# An antibody Fv against a DUF721 domain-containing protein

A glutamate projected from a helix of the target, a DUF721 domain-containing protein from Bacteroidota, beside a patch of nonpolar side chains. The starting antibody Fv covered this site and a tyrosine on a neighbouring helix. All structures and outcomes described here were computed, not measured.

Target sequence: MQKKNSQPISKAMSDFFSANSELKMKLAEYRAVNGWNEVLGEGVSKYTRNVYFRRNILYVQLSSAVLRAELLMNKKGLIDKINEYAESPVVKDIVLR

Starting design: VH: QVQLQESGPGLVKPSETLSLTCTVSGFSDSKYVVHWVRQAPGKGLEWLGVILNPEETHYNTPFTSRLTISVDTSKNQFSLKLSSVTAADTAVYYCARTGLVILVHWGQGTLVTVSS VL: EIVLTQSPDFQSVTPKEKVTITCRASQSIDDFLHWYQQKPDQSPKLLIKHASTLMSGIPSRFSGSGSGTDFTLTINSLEAEDAATYYCQQTVSDPYTFGQGTKLEIK

The predicted pose of the binder on its target:
């Protein structure tokens, strides 16, 4: 019979929280990058050359100056949609090139 | 729900400047992206240019020296000016907006005749 | 600049027959080609986007195909209301050029 034991909160728990926090950050970054193509629809994704994430900024290369201008007019809305998809406020800004 | 309406004089004399206005309604948000397209009688569609914001315009190559597209953001009013006109500039002029990249919302068009 | 060349310039067609209109691009534009219909005294109307995607509300007798440089608009079983001029357009780069148009008339 295994008794109910309380275990000390120790280095193993601290290492778990640290590793779990790093994993959550990577997952949020992955979802933010995928969110661009998943949330904004085919009309945006067909004109998207590249999407990457660095230091809380989502960088997007677009093949259309018209699309870039249209999207810039609602940048806050884009950030909100991407963060909702990522389930974390991981994106602070979007740079459209 | 998006509505575009072109307006301006129907007749312009050669060598003068053609001036048109496009009023956009049906949105609560101000948007700056408007394209201009023209169509000479019996001819095809010709893309003239686009304004992306008050400080960025792109013009079709033949028009870069004569064409000015601008916006008055306080009135949601877009302007087209084409200088030094000739009879070849007689056309129906359209303003249009994209859904995203592709032109979906067109005005009714306004005919401008260049004649003495 | 990307030049779009349509064929034919004009076609007189019997109702209920199949109509094929082509658009050829001077360089590859992948599938960034769109088709418009313009009836007399009306503004152009978008029919098909990205070569083959039918816009909402457009009858299923219209279809599009192609990629690269060669594109086709097809009208299966032509209706009288389809008498119009048809234009292709590319959105790969500005200037966003149009083909010269194909005028369809009903016999």
């Amino acid at each position: 019979m295994q008794k109910k034991n309380s275990q000390p909160i120790s280095k193993a728990m601290s290492d778990f929280f640290s590793a779990n926090s790093e994993l959550k950050m990577k997952l949020a970054e992955y979802r933010a990058v995928n969110g661009w193509n998943e949330v904004l629809g085919e009309g945006v994704s067909k004109y998207t050359r590249n999407v990457y994430f660095r230091r809380n900024i989502l960088y997007v290369q677009l093949s259309s100056a018209v699309l870039r201008a249209e999207l810039l007019m609602n940048k806050k809305g884009l950030i909100d949609k991407i963060n909702e998809y990522a389930e974390s406020p991981v994106v602070k800004d979007i740079v459209l090139r | 729900q998006v509505q575009l309406q072109e307006s301006g004089p129907g007749l312009v004399k050669p060598s003068e400047t053609l001036s048109l206005t496009c009023t956009v309604s049906g949105f609560s948000d101000s948007k700056y992206v408007v394209h201009w397209v023209r169509q000479a009688p019996g001819k095809g569609l010709e893309w003239l240019g686009v304004i992306l914001n008050p400080e960025e315009t792109h013009y079709n190559t033949p028009f870069t020296s004569r064409l000015t597209i601008s916006v008055d953001t306080s009135k949601n009013q877009f302007s087209l000016k084409l200088s030094s006109v000739t009879a070849a500039d007689t056309a129906v002029y359209y303003c249009a907006r994209t859904g995203l990249v592709i032109l979906v919302h067109w005005g009714q068009g306004t005919l401008v005749t260049v004649s003495s | 600049e990307i030049v779009l060349t349509q064929s034919p310039d004009f076609q007189s067609v019997t109702p209920k027959e199949k109509v094929t209109i082509t658009c050829r691009a001077s360089q590859s534009i992948d599938d960034f080609l769109h088709w418009y219909q313009q009836k007399p005294d009306q503004s152009p109307k978008l029919l098909i986007k990205h070569a083959s995607t039918l816009m909402s509300g457009i009858p299923s007798r219209f279809s599009g195909s192609g990629s690269g440089t060669d594109f086709t608009l097809t009208i299966n079983s032509l209706e009288a209301e389809d008498a119009a001029t048809y234009y292709c357009q590319q959105t790969v780069s500005d200037p966003y050029t149009f083909g010269q148009g194909t005028k369809l008339e009903i016999k």

Numbering is sequential along each chain, with antibody residues marked heavy or light. Each candidate was made from, and compared with, the best design so far, called the working design.

## The heavy chain over target Ala65 to Met73

The first candidate carried asparagine in place of heavy Val33 and phenylalanine in place of heavy Thr98. It was expected to bind about as tightly as the start and was not kept. Asn33 traded packing against target Ala69 and Glu70 for a hydrogen bond to the target Val66 backbone. Target Glu70 lost its bonds to heavy Thr98 and Arg97 but gained hydrogen bonds to the backbone of heavy Leu100 and Val101, which may have compensated.

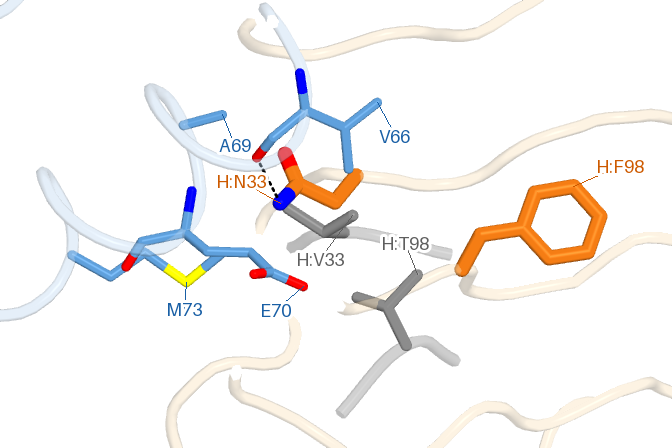
Asparagine in place of heavy Val33 and phenylalanine in place of heavy Thr98, with old side chains gray, new ones orange, and target Val66, Ala69, Glu70 and Met73 blue. Here and below, any dashes link polar atoms that lie close in one sampled model; the text goes by what most predictions agree on, which may be fewer bonds.

Proline in place of heavy Arg97 was predicted to be strongly destabilizing for binding. The arginine had formed a salt bridge with target Glu70, and the candidate could not be placed reliably. Beyond removing the charge, proline may have distorted the base of CDR-H3.

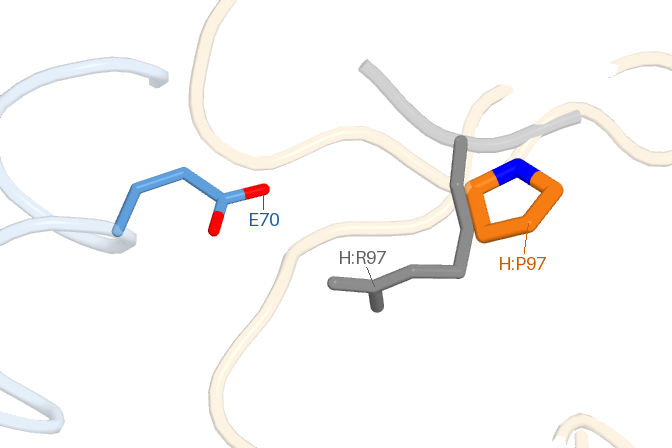
Proline in place of heavy Arg97, laid onto the earlier design's pose beside target Glu70.

With valine in place of heavy Leu52, modelled binding was worse than the working design's. This CDR-H2 leucine had rested against target Ala65, Val66 and Ala69. No dependable binding geometry emerged for valine, which was perhaps too short to cover the patch.

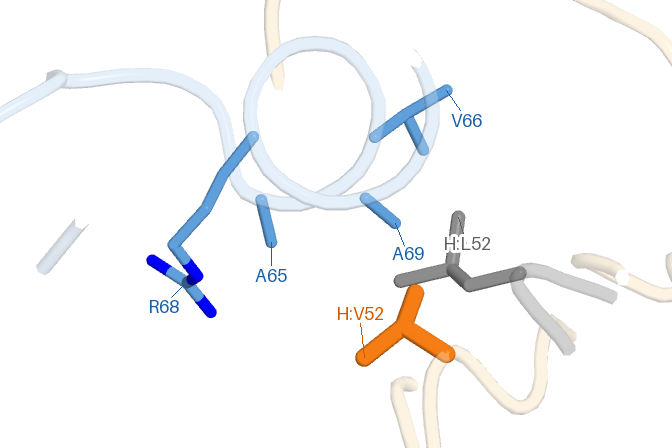
Valine in place of heavy Leu52, with target Ala65, Val66, Arg68 and Ala69.

## Around target Lys46 and Tyr47

With phenylalanine in place of heavy Ile102, predicted binding deteriorated sharply. The isoleucine had made no lasting target contact, and the candidate's placement was uncertain, so contacts did not explain the loss.

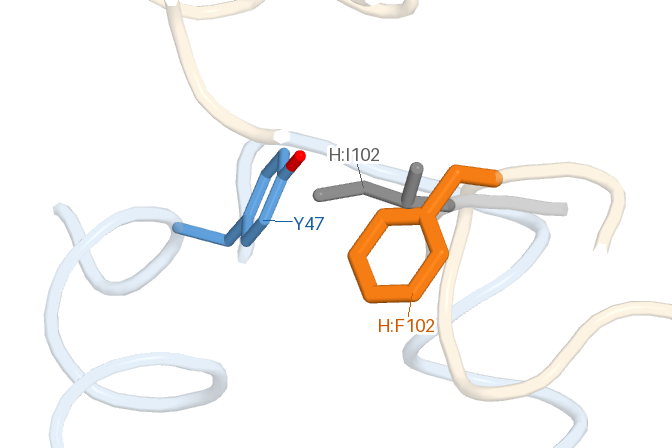
Phenylalanine in place of heavy Ile102, with target Tyr47.

Leucine in place of light Phe32 showed greatly improved computed binding and entered the working design. Like the ring before it, this CDR-L1 leucine lay against target Lys46 and Tyr47. Light Thr91 gained packing on that tyrosine, suggesting that the smaller side chain allowed a closer fit. The salt bridge from heavy Arg97 to target Glu70 disappeared, so it was apparently dispensable.

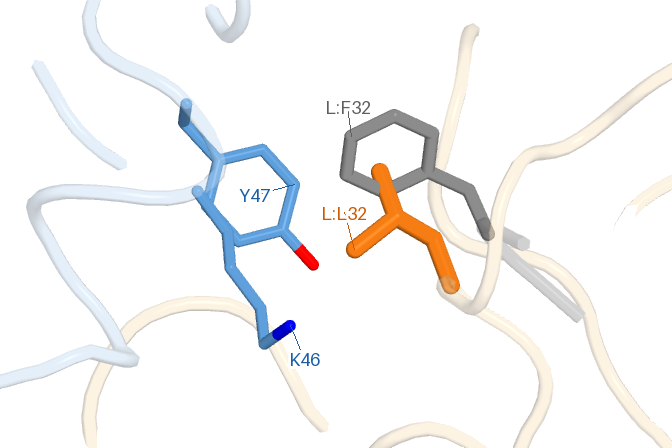
Leucine in place of light Phe32, with target Lys46 and Tyr47.

## CDR-H2 and CDR-H3 along the target helix

Lysine in place of heavy Leu52 was flagged for a large predicted loss of affinity. Leucine's packing on target Ala65, Val66 and Ala69 gave way to an unsettled complex. Together with the valine result, this suggested that the patch needed both reach and nonpolar character.

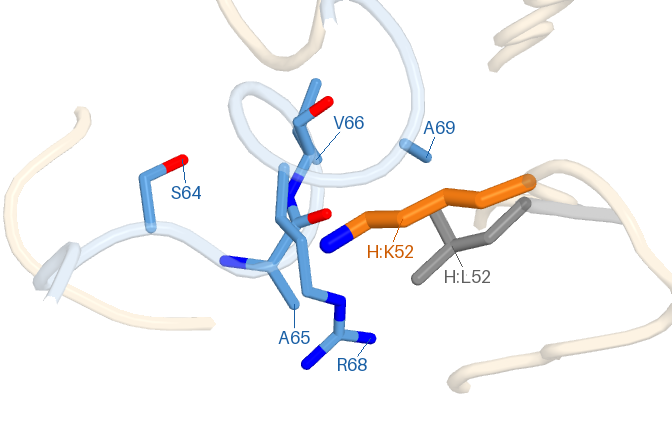
Lysine in place of heavy Leu52, laid onto the earlier design's pose near target Ala65, Val66, Arg68 and Ala69.

With glutamate in place of heavy Gly99, the candidate was expected to bind far more tightly, and it became the working design. Both residues only grazed target Glu70, but the adjoining loop engaged more fully. Heavy Leu100 gained packing on target Val44 and a backbone hydrogen bond to target Glu70, while heavy Val101 reached target Val66.

In exchange, target Glu70 lost a salt bridge with heavy Lys31 and packing from heavy Val33, and light Thr91 lost its packing on target Tyr47. Replacing a flexible glycine may have steadied CDR-H3 enough to outweigh these losses.

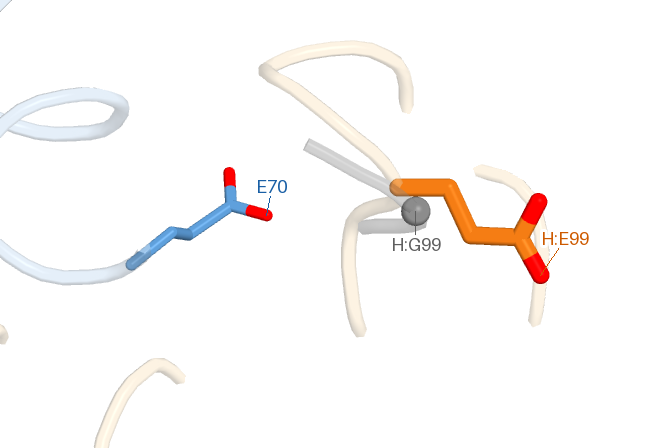
Glutamate in place of heavy Gly99, with target Glu70.

## The loops spanning both target helices

Isoleucine in place of heavy Tyr32, with lysine in place of light Thr91, was predicted to destabilize binding. Heavy position 32 remained marginal to target Met73, while light Lys91 bonded to target Tyr47 through a backbone hydrogen bond instead of threonine's side-chain one. Packing was lost between heavy Leu100 and target Gly43, heavy Val101 and target Val66, and light His50 and target Lys46. Neither edit could be blamed alone.

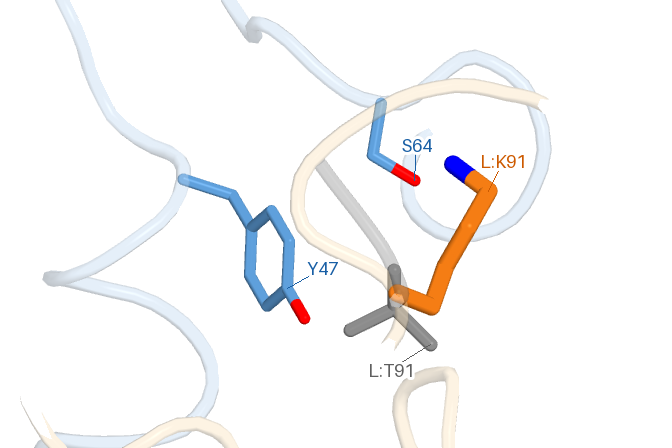
Lysine in place of light Thr91, with target Tyr47 and Ser64.

With histidine in place of heavy Leu100, the candidate was modelled to bind about equally well, and leucine stayed. Histidine preserved the packing on target Gly43, Val44 and Leu67 and the backbone bond to target Glu70. Covering this surface seemed to matter more than being strictly nonpolar.

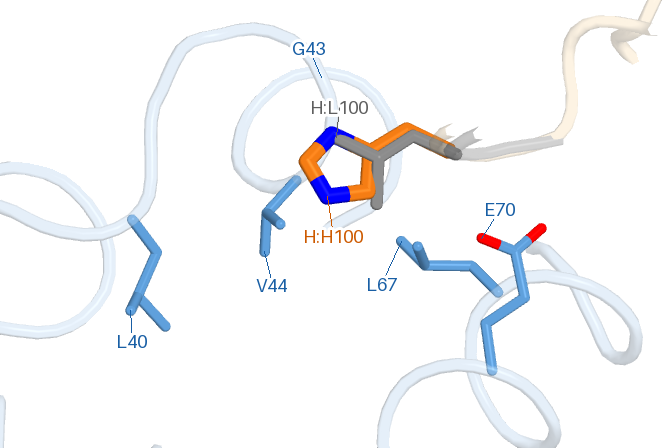
Histidine in place of heavy Leu100, with target Gly43, Val44, Leu67 and Glu70.

With glutamine in place of heavy Glu99 and serine in place of light Asp31, predicted binding held steady, and neither edit was kept. Glutamine still only brushed target Glu70. Serine replaced a salt bridge to target Lys46 with a hydrogen bond, and light His50 gained contact with target Glu42. A neutral polar partner thus appeared adequate for the lysine.

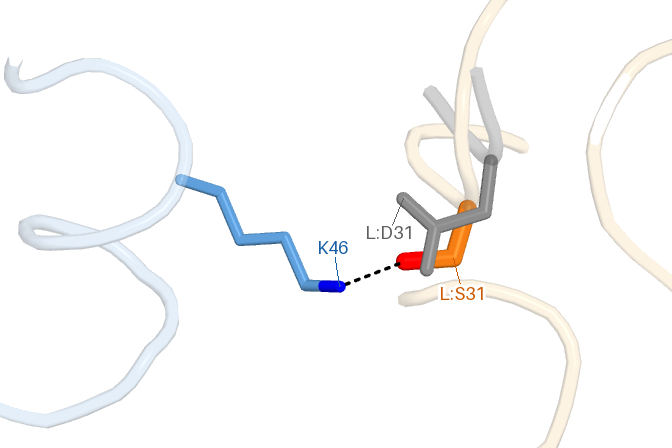
Serine in place of light Asp31, with target Lys46.

## CDR-H1 and CDR-H3 around target Glu70

Glycine in place of heavy Val101 showed reduced computed binding. The backbone bond to target Glu70 survived, but packing against target Tyr47, Val66 and Leu67 vanished. New contacts from heavy Val33 and His35 apparently could not replace a side chain that had bridged both helices.

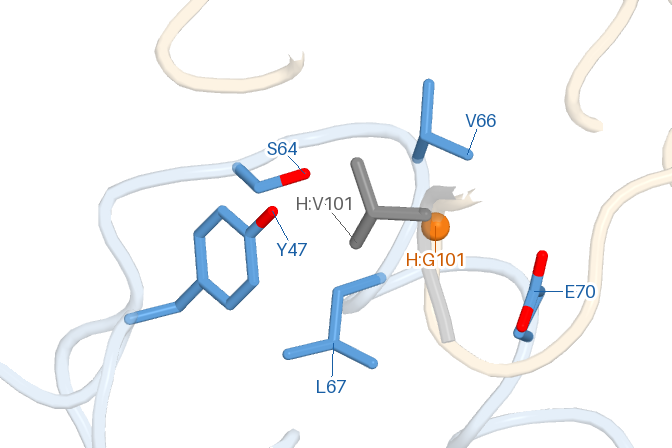
Glycine in place of heavy Val101, with target Tyr47, Val66, Leu67 and Glu70.

Aspartate in place of heavy Val33 was flagged for a predicted loss of affinity. Valine had lain against target Ala69 and Met73, whereas aspartate put a negative charge near target Glu70, probably repelling it. Heavy Leu100 also lost its hold on target Val44 and Leu67.

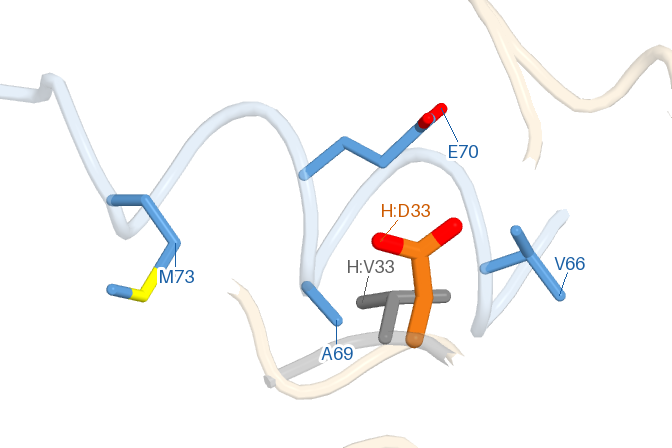
Aspartate in place of heavy Val33, with target Val66, Ala69, Glu70 and Met73.

With asparagine in place of heavy Glu99, the candidate was expected to bind about as tightly, so glutamate remained. Contact with target Glu70 stayed minimal. The similar showing of glutamate, glutamine and asparagine suggested that the earlier gain came from replacing glycine rather than adding charge.

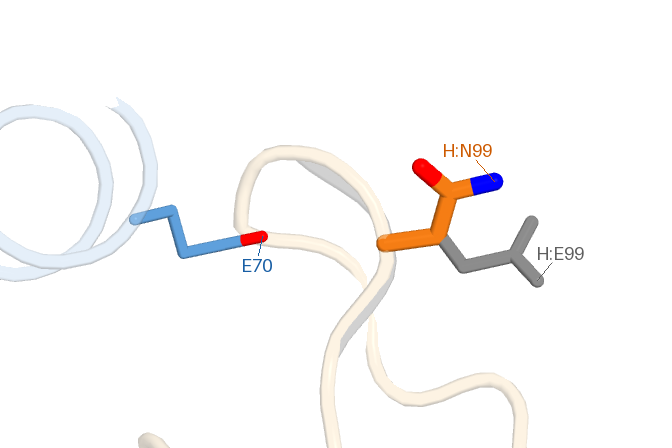
Asparagine in place of heavy Glu99, with target Glu70.

Valine in place of heavy Asp29, with serine in place of heavy Thr98, was predicted to stabilize binding, and both entered the working design. Heavy position 29 had no persistent target contact before or after, and serine kept the hydrogen bond to target Glu70. Heavy Val33 regained packing on that glutamate, heavy His35 met target Val66, and heavy Lys31 switched from packing on target Met73 to bonding with its backbone. The loops may have settled differently, but neither edit was tested alone.

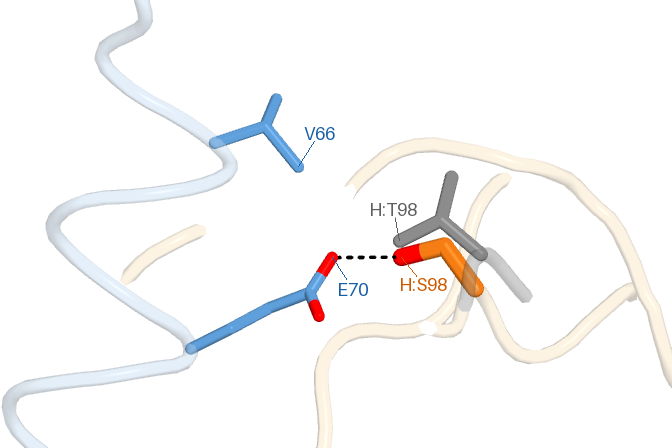
Serine in place of heavy Thr98, with target Val66 and Glu70.

## CDR-L3 beside target Tyr47

With arginine in place of light Thr91, modelled binding was worse. The backbone hydrogen bond with target Tyr47 remained, but the side-chain one was lost, as was the packing of light His50 on target Lys46. This echoed the candidate with lysine here and suggested that long, positive side chains fitted poorly.

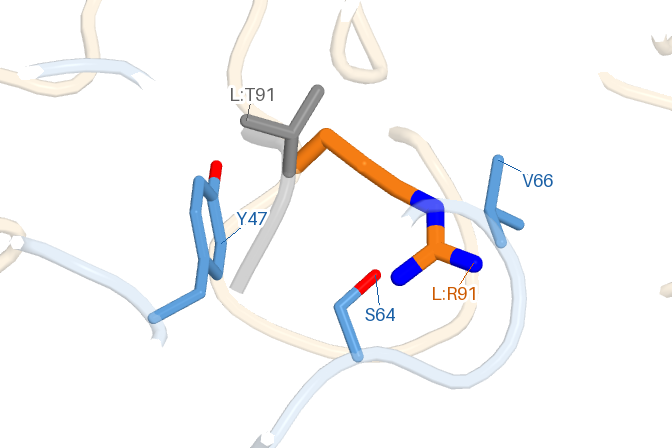
Arginine in place of light Thr91, with target Tyr47, Ser64 and Val66.

With tyrosine in place of light Val92, predicted binding held steady, and valine was retained. Valine had only skimmed target Tyr47 and Ser63, and tyrosine found no stable contact, consistent with a peripheral position.

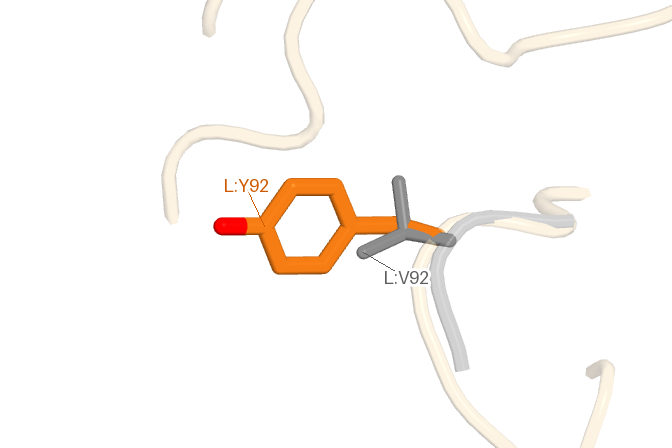
Tyrosine in place of light Val92, with no target residue close enough to be drawn.

## The whole interface

The best design combined valine in place of heavy Asp29, serine in place of heavy Thr98, glutamate in place of heavy Gly99 and leucine in place of light Phe32. It was predicted to bind far better than the start, with a confidently modelled interface.

Final design: VH: QVQLQESGPGLVKPSETLSLTCTVSGFSVSKYVVHWVRQAPGKGLEWLGVILNPEETHYNTPFTSRLTISVDTSKNQFSLKLSSVTAADTAVYYCARSELVILVHWGQGTLVTVSS VL: EIVLTQSPDFQSVTPKEKVTITCRASQSIDDLLHWYQQKPDQSPKLLIKHASTLMSGIPSRFSGSGSGTDFTLTINSLEAEDAATYYCQQTVSDPYTFGQGTKLEIK

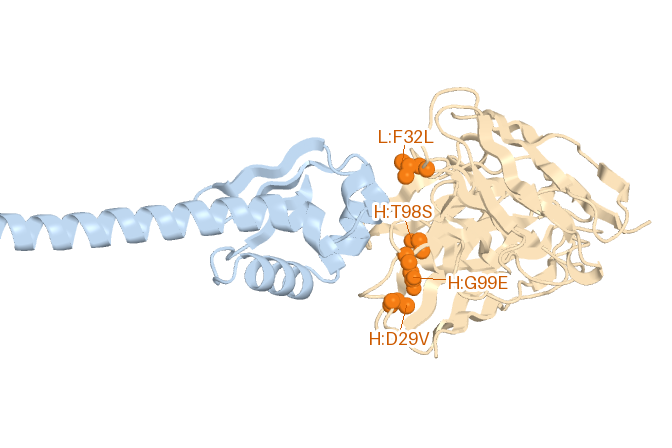
The final complex, with the target pale blue, the antibody pale orange and side chains that differ from the start as orange spheres.

The predictions favored a binder that met target Glu70 with hydrogen bonds, from a small hydroxyl side chain at heavy 98 and the backbone of heavy 100 and 101. Around these, they favored close packing: leucine at heavy 52 over target Ala65, Val66 and Ala69, valine at heavy 101 between the helices, leucine or histidine at heavy 100, and an uncharged residue such as valine at heavy 33. Target Lys46 and Tyr47 were best served by leucine at light 32, threonine at light 91 and an acidic or polar residue at light 31. Heavy Glu56 paired with target Arg68, and heavy His35 and light Tyr96 covered target Val66, although none was varied.

The predictions disfavored glycine at heavy 99 or 101, proline at heavy 97, phenylalanine at heavy 102, a shorter or positive side chain at heavy 52, negative charge at heavy 33, and long, positive side chains at light 91.